A proline, set in a helix just after two closely spaced cysteines, is the landmark of this site on a thioredoxin domain-containing protein from Bacteroidia. Around it lie nonpolar side chains, several acidic ones, and a loop bearing a tyrosine, a lysine and an aspartate. The binder is a nanobody of 114 residues. All structures and outcomes described here come from computational prediction, and none has been measured.

Target sequence: MKKLAFILGILLSVNIAYAGDGKQLAIGDKAVHTDVKMKDVSGAEISLSDASKENGLLVMFSCNTCPFVVAWEDRFNEVKEWADNNEVGMIVLNSNYQERDGADSFDEMKKKAEAEGYNFNYVVDKDSKIANAFGGQTTPHVFLFDGDMKLAYKGAIDDNYKDAEGVKQAYLKEALVSLGNDKNIAIAETKPLGCGIKRKVD

Starting nanobody: QVQLVESGGGLVQAEGSLRLSCLVSGDTDDWILLGWYRQAPGKQREFVARIRFSGKIKYADSVRGRFTISKDNSKKTLYLQMGSLQPEDTAVYYCRLIGLEDYWGQGTQVTVSS

This is the structural model for those sequences.
Amino acid sequence: MKKLAFILGILLSVNIAYAGDGKQLAIGDKAVHTDVKMKDVSGAEISLSDASKENGLLVMFSCNTCPFVVAWEDRFNEVKEWADNNEVGMIVLNSNYQERDGADSFDEMKKKAEAEGYNFNYVVDKDSKIANAFGGQTTPHVFLFDGDMKLAYKGAIDDNYKDAEGVKQAYLKEALVSLGNDKNIAIAETKPLGCGIKRKVD
Amino acid sequence: QVQLVESGGGLVQAEGSLRLSCLVSGDTDDWILLGWYRQAPGKQREFVARIRFSGKIKYADSVRGRFTISKDNSKKTLYLQMGSLQPEDTAVYYCRLIGLEDYWGQGTQVTVSS
């Protein structure tokens, strides 16, 4: 009888493999875990709430050695300036749990921040807690929350990781300016591009 | 597959000049950064200079104003023009290409005599 073959856990096993994909915050969702303190490269303990400003908070998942981070990082300090000009906070999270004893150690984060002159908070997302709760996928991956801490934009910084002068769609800049002017964000979601976050599974 | 071959190292007196070359071959369509690193005996490898796909250049503070990085796309060659050389510039110099993969050359020795 073919009935047992159709109820075999084969389909359940395949479904289990896909079950983790649908947990990303949607536009309009509230930020979660906003009071969790994270260690910044300065030595301070910073939460999402501490980093937020009147018009919202930009959360960016990043790391030390991902080639897409290396490519986009010549814009990171400008991103901070755009956020500041629009009264939006900025906090950058290293969620690479699997690399915490090596390339993404706290000491290597301090070295990276000093070498590149980061003008923003760069914190350890311990156990990938924030990345897992937000459904962060790549480095870089941005999540922009409005003044009510509701997700207003998620995705890429812009459409050209290799060449800042060749950017044709400045997704994040436009979203920040729209928030600062109390206007709707025209493009609320884009596809992130980067290295997979080396997260803690579970 | 990308290959990087450095040349132009040698012995030079202090205050002298030297030009290093790095021939880049293979499929480099996804390159992001080309750069020079160096390693003195008993020390960790350190950044010297880099050039981005966009043309933006960065130097280590210790070489700024003395070294010039450039590339010639027609020759597929990265250069490091080193001037005002000092004994502390003595090291093996490595070419690096960062793309979706990370590639290193085998290095070329630079020795600056006092």

Nanobody numbering runs sequentially along the chain. In the starting model, the binder's CDR1 loop sets Ile32 and Leu33 against the target's nonpolar patch around Pro67 and Val70. CDR2 offers basic side chains to the target's Asp74 and Glu116, while Leu100 of CDR3 rests on the target's Phe68. Each design is made from the best one so far, which we call the parent sequence.

We begin with D30N in CDR1 and I98N in CDR3. Against the parent sequence, this variant loses heavily on predicted affinity. The binder's Asp30 only grazes the target's Lys162, and its Ile98 only grazes Pro67, yet the variant cannot be placed reliably on the target. Such light contacts do not explain the loss, and we cannot divide it between the substitutions.

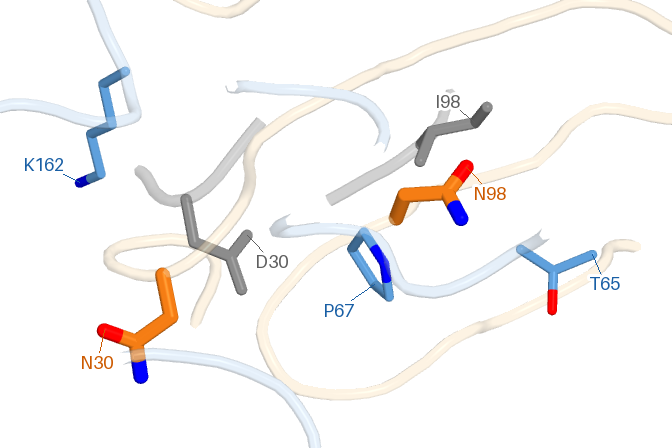
D30N and I98N near the target's Thr65, Pro67 and Lys162, with old side chains gray, new ones orange and target residues blue. In every panel, a dashed line is a polar contact in that particular model; the text follows the consensus of the predictions, so the two can differ.

With K58R in CDR2, predicted binding suffers badly. The binder's Lys58 hydrogen-bonds to the backbone of the target's Ala115 and forms a salt bridge with Glu116. Arginine keeps the positive charge, but the model finds no dependable binding arrangement. Its broader, flatter tip may be hard to accommodate in this particular parent sequence.

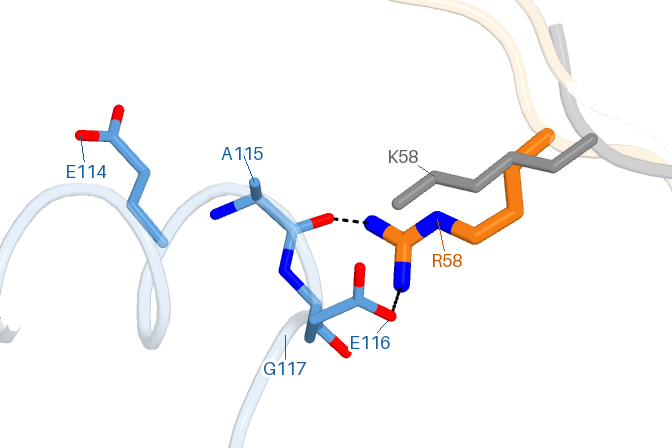
K58R beside the target's Ala115 and Glu116.

Carrying R52K, also in CDR2, the binder is expected to bind far worse than the parent sequence. Its Arg52 hydrogen-bonds to the backbone of the target's Val70 and Ala71 and lies against Asp74. With lysine, the placement becomes uncertain. Charge alone seems insufficient: arginine can donate hydrogen bonds from several nitrogens, whereas lysine has a single amino group.

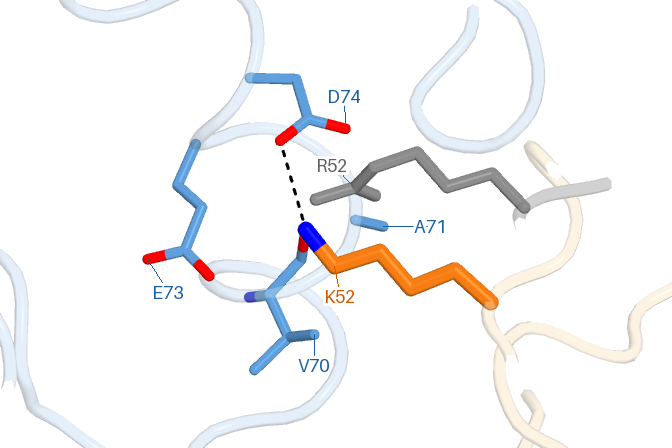
R52K near the target's Val70, Ala71, Glu73 and Asp74.

For R52A, the prediction is a loss in affinity. Alanine can neither make the arginine's hydrogen bonds nor reach as far toward the target's Asp74, and again no reliable complex emerges. The contacts do not tell us why the penalty is milder than with lysine.

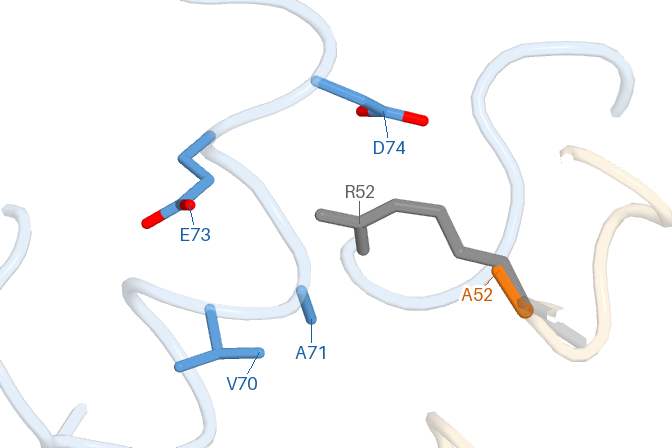
R52A, laid onto the parent's pose, near the target's Val70, Ala71, Glu73 and Asp74.

Taken on its own, D102Y in CDR3 is predicted to favor binding. The binder's Asp102 has no lasting contact with the target, whereas Tyr102 hydrogen-bonds to the backbone of the target's Thr65 and lies against Pro67. Aromatic rings pair well with proline, and tyrosine adds a polar tip, which probably suits this edge of the nonpolar patch. D102Y enters the parent sequence.

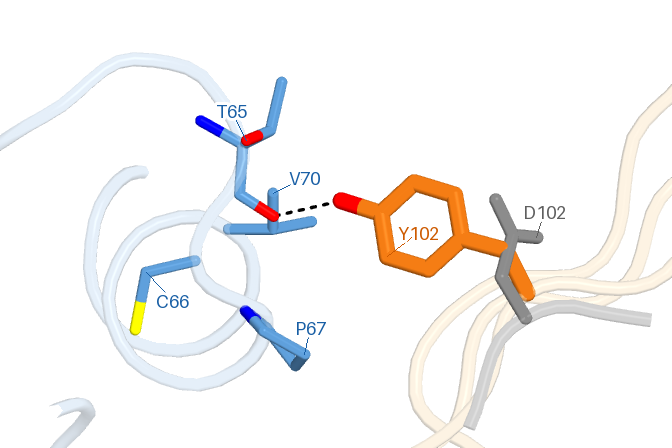
D102Y beside the target's Thr65, Cys66, Pro67 and Val70.

The design combining G99D and Y102N, both in CDR3, falls far behind the parent sequence in predicted affinity. The binder's Gly99 skims the target's Pro67, so aspartate there may bring unwelcome bulk and charge. Asparagine at 102 gives up the ring that covers the same proline. No trustworthy pose remains, and either substitution could be responsible.

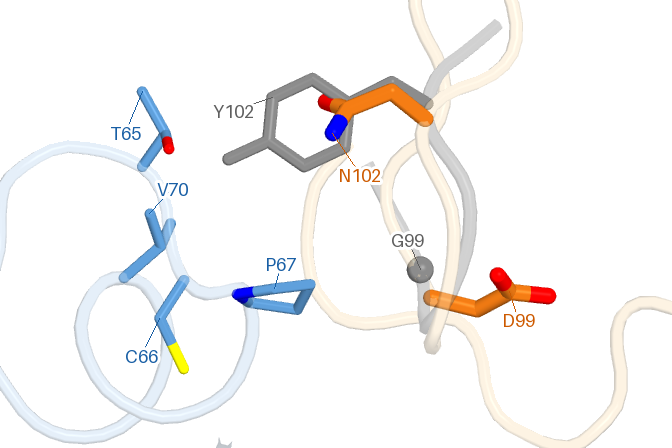
G99D and Y102N near the target's Thr65, Cys66, Pro67 and Val70.

When L33A is made in CDR1, modelled binding suffers greatly. The binder's Leu33 sits against the target's Val70, and the alanine variant has no well-defined position on the target. Shortening the side chain to a methyl group may leave a gap that nothing else in this parent sequence fills.

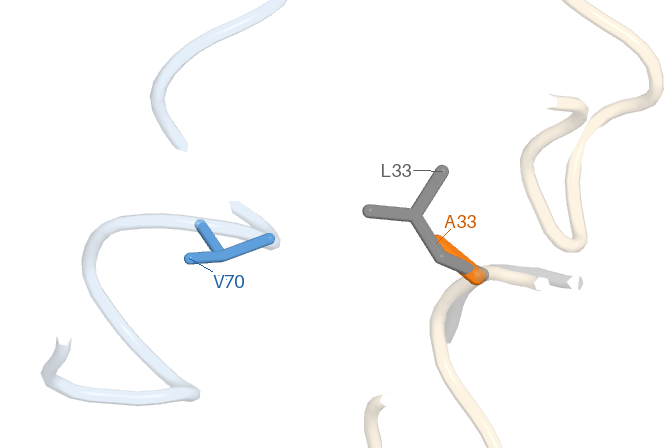
L33A next to the target's Val70.

Carrying R52S and K58R in CDR2, the binder is predicted to bind much more weakly than the parent sequence. Here its Arg52 hydrogen-bonds to the backbone of the target's Val70 and touches Asp74, while its Lys58 hydrogen-bonds to the backbone of Ala115. The variant cannot be docked with confidence. Serine's short reach is a plausible cause, but K58R has already fared poorly alone, so the two are not separable.

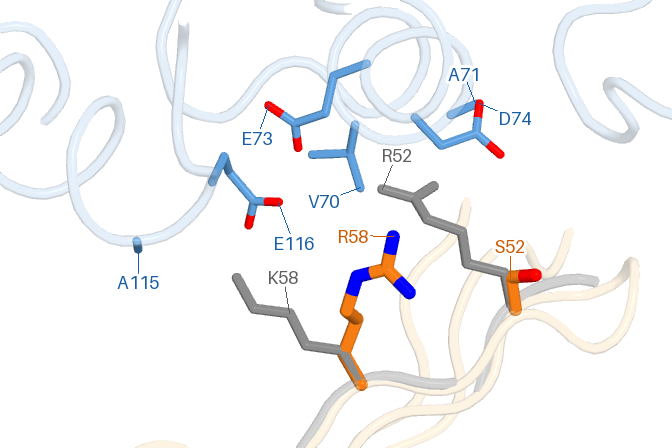
R52S and K58R, laid onto the parent's pose, near the target's Val70, Asp74, Ala115 and Glu116.

For D29S with L33E, both in CDR1, the computed result is a gain in affinity. Binder residue 29 keeps its hydrogen bond to the target's Lys162, as a bond made through the backbone can. Glu33 only brushes the target's Val70, but the binder's Ile32 now makes contact with that valine. The binder's Arg52 loses its hydrogen bond to the Val70 backbone and instead lies along the target's Glu73, forming a salt bridge.

The benefit may come from this rearrangement, although neither substitution can be credited alone. Evidently position 33 need not be leucine, and glutamate retains bulk that alanine lacks. Both substitutions join the parent sequence.

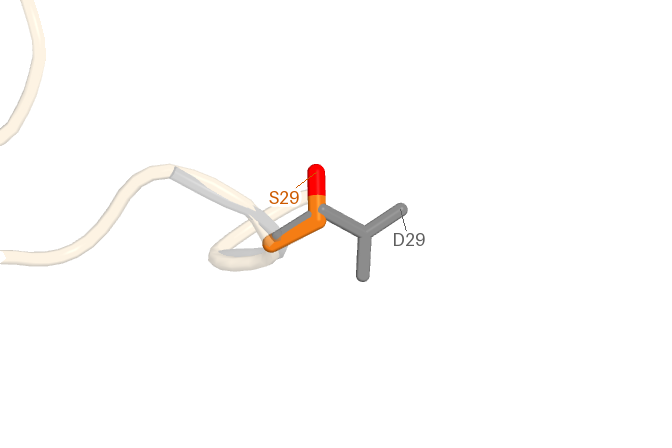
D29S, with no target residue close enough to be drawn.

By itself, R52N is predicted to disfavor binding strongly. The binder's Arg52 now forms salt bridges with the target's Glu73, Asp74 and Glu116, despite the like charge of Lys112 nearby. Asparagine is short and neutral, so it presumably cannot engage this acidic cluster, and the pose becomes unreliable.

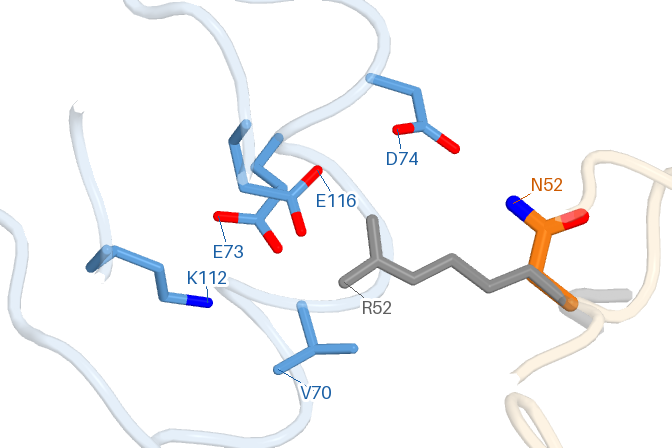
R52N, laid onto the parent's pose, among the target's Glu73, Asp74, Lys112 and Glu116.

Against the parent sequence, the variant with I32M in CDR1 and Y102S in CDR3 loses by a wide margin on predicted affinity. The binder's Ile32 nestles among the target's Pro67, Val70, Ala71 and Tyr161, and its Tyr102 covers Thr65 and Pro67. The variant yields no convincing complex. Flexible methionine may fit less snugly than branched isoleucine, and serine lacks the ring, but their separate effects are unknown.

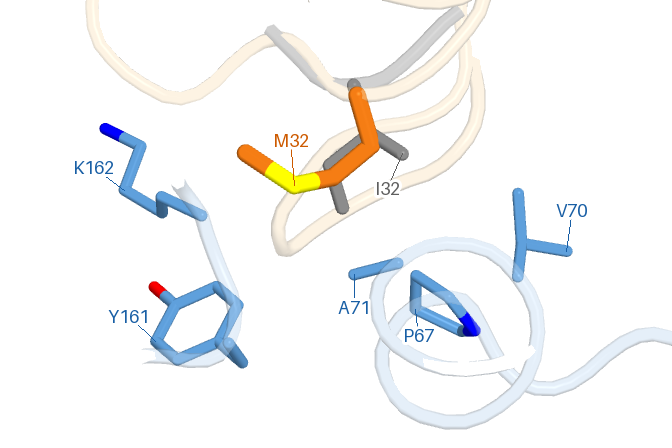
I32M among the target's Pro67, Val70, Ala71 and Tyr161.

With D30L in CDR1, predicted binding suffers severely. The binder's Asp30 just reaches the target's Lys162, and leucine makes only glancing contact with that residue and Tyr161. Elsewhere, the backbone hydrogen bond from the binder's Trp31 to Lys162 disappears, as does the packing of its Lys58 against the target's Ala115. Aspartate may help position the loop beside the lysine, which would also fit the earlier design containing D30N.

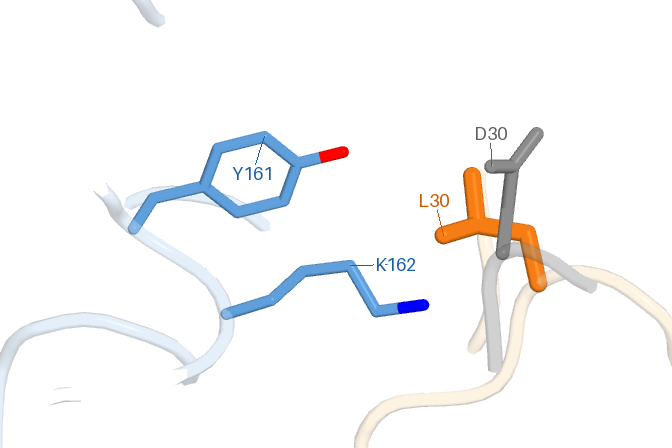
D30L beside the target's Tyr161 and Lys162.

Carrying F53L in CDR2, the binder is expected to bind far less well than the parent sequence. Its Phe53 spans the target's Lys162 and Asp163, whereas leucine reaches only the lysine. The binder's Asp30 gains a salt bridge to Lys162, but Trp31 loses its backbone hydrogen bond there. A broad ring appears to cover this target loop better, and the extra salt bridge does not compensate.

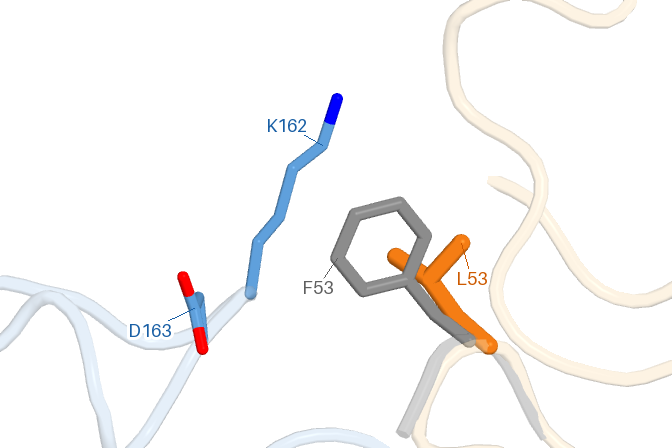
F53L against the target's Lys162 and Asp163.

For K58F in CDR2, the prediction is a large loss in affinity. The binder's Lys58 touches the target's Ala115 and hydrogen-bonds to its backbone. A phenylalanine side chain cannot make that bond, and it merely skims the target's Asp74. The binder also loses the Trp31 bond to Lys162 and the Phe53 contact with Asp163. An uncharged ring seems poorly matched to these acidic surroundings.

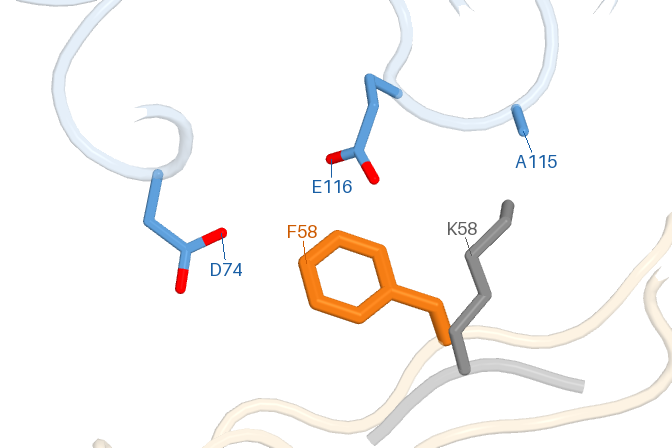
K58F near the target's Asp74, Ala115 and Glu116.

Taken alone, R52Q in CDR2 appears in the model to disfavor binding sharply. Glutamine is longer than asparagine but cannot replace the salt bridges to the target's Glu73, Asp74 and Glu116, and no secure pose is found. Together, the substitutions at binder position 52 suggest that arginine's reach, charge and hydrogen bonding all matter.

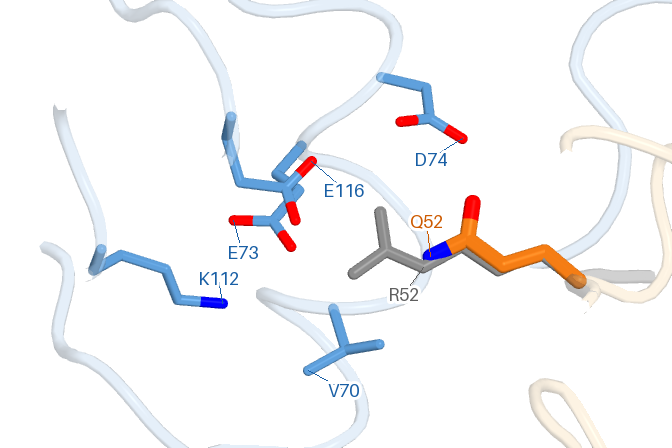
R52Q, laid onto the parent's pose, among the target's Glu73, Asp74, Lys112 and Glu116.

Made in the current parent sequence, K58R wins on predicted affinity. The binder's Arg58 gives up the lysine's hydrogen bond to the backbone of the target's Ala115, keeps the packing there, and adds a salt bridge to Glu116. The same substitution fared very badly in the starting design. Since then D102Y, D29S and L33E have entered, and the adjusted interface may give arginine a better approach to the glutamate. K58R is carried forward.

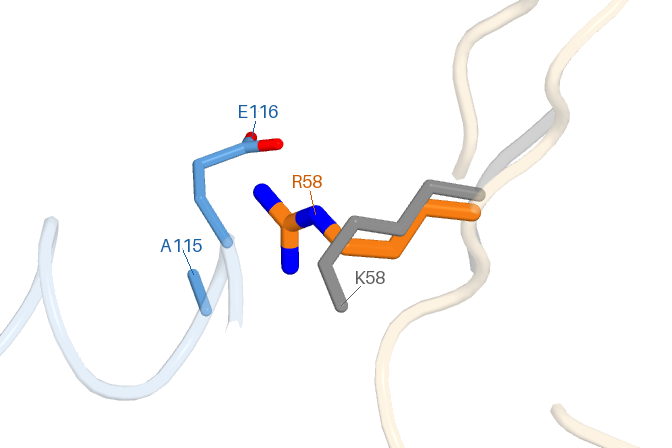
K58R beside the target's Ala115 and Glu116.

With F53I in CDR2 and Y102W in CDR3, computed binding suffers markedly. The binder's Ile53 keeps contact with the target's Lys162 but not Asp163. Its Trp102 touches the target's Thr65, without tyrosine's hydrogen bond or its contact with Pro67. New contacts appear, including a salt bridge from the binder's Arg50 to Asp74. However, Ser29 and Trp31 lose their backbone bonds to Lys162, and Ile32 leaves Pro67. Both substitutions plausibly contribute, in unknown shares.

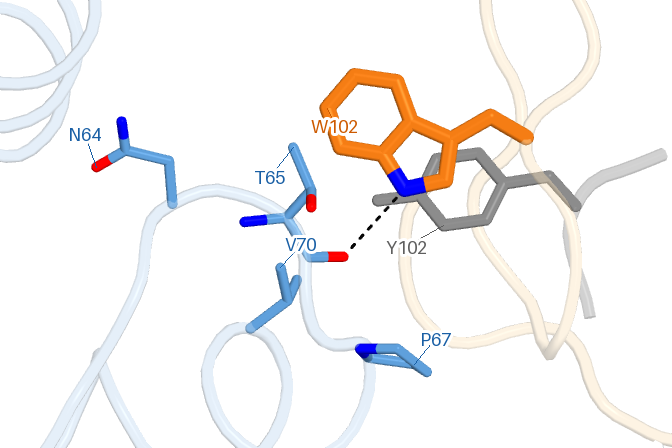
Y102W near the target's Asn64, Thr65, Pro67 and Val70.

The best design overall carries D29S, L33E, K58R and D102Y. Its modelled interface is confident, and it is predicted to bind far better than the starting nanobody.

Final nanobody: QVQLVESGGGLVQAEGSLRLSCLVSGDTSDWIELGWYRQAPGKQREFVARIRFSGKIRYADSVRGRFTISKDNSKKTLYLQMGSLQPEDTAVYYCRLIGLEYYWGQGTQVTVSS

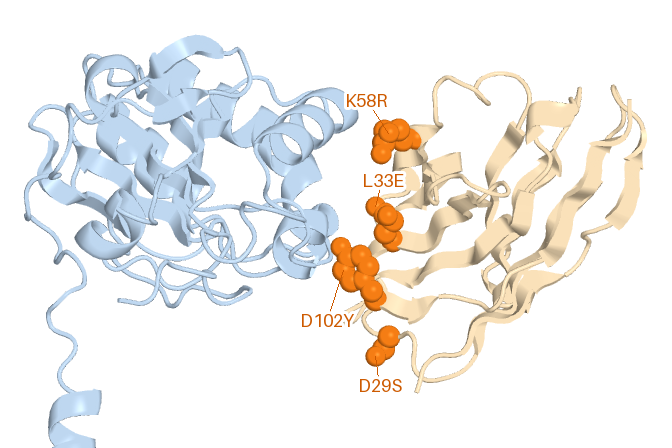
The final complex, with the target pale blue, the binder pale orange and the side chains that differ from the start as orange spheres.

For this target, the predictions favor long, basic side chains facing its Glu73, Asp74 and Glu116. Arginine at binder position 52 outperforms every replacement tried. Position 58 also prefers a positive charge, with arginine ahead of lysine only in the later background, and Arg50 adds a salt bridge to Glu116.

On the target's nonpolar patch, the favored binder has Ile32 and Ile98 against Pro67 and Val70, Leu100 on Phe68, and tyrosine at 102 to cover Pro67 and bond to the Thr65 backbone. Of these, only the tyrosine is supported by a substitution made alone. At the target's Lys162 loop, the models prefer phenylalanine at binder position 53, aspartate at 30, and intact backbone hydrogen bonds from residues 29 and 31. They argue against replacing Arg52, trimming position 33 to alanine, putting leucine at 30 or 53, or placing phenylalanine at 58.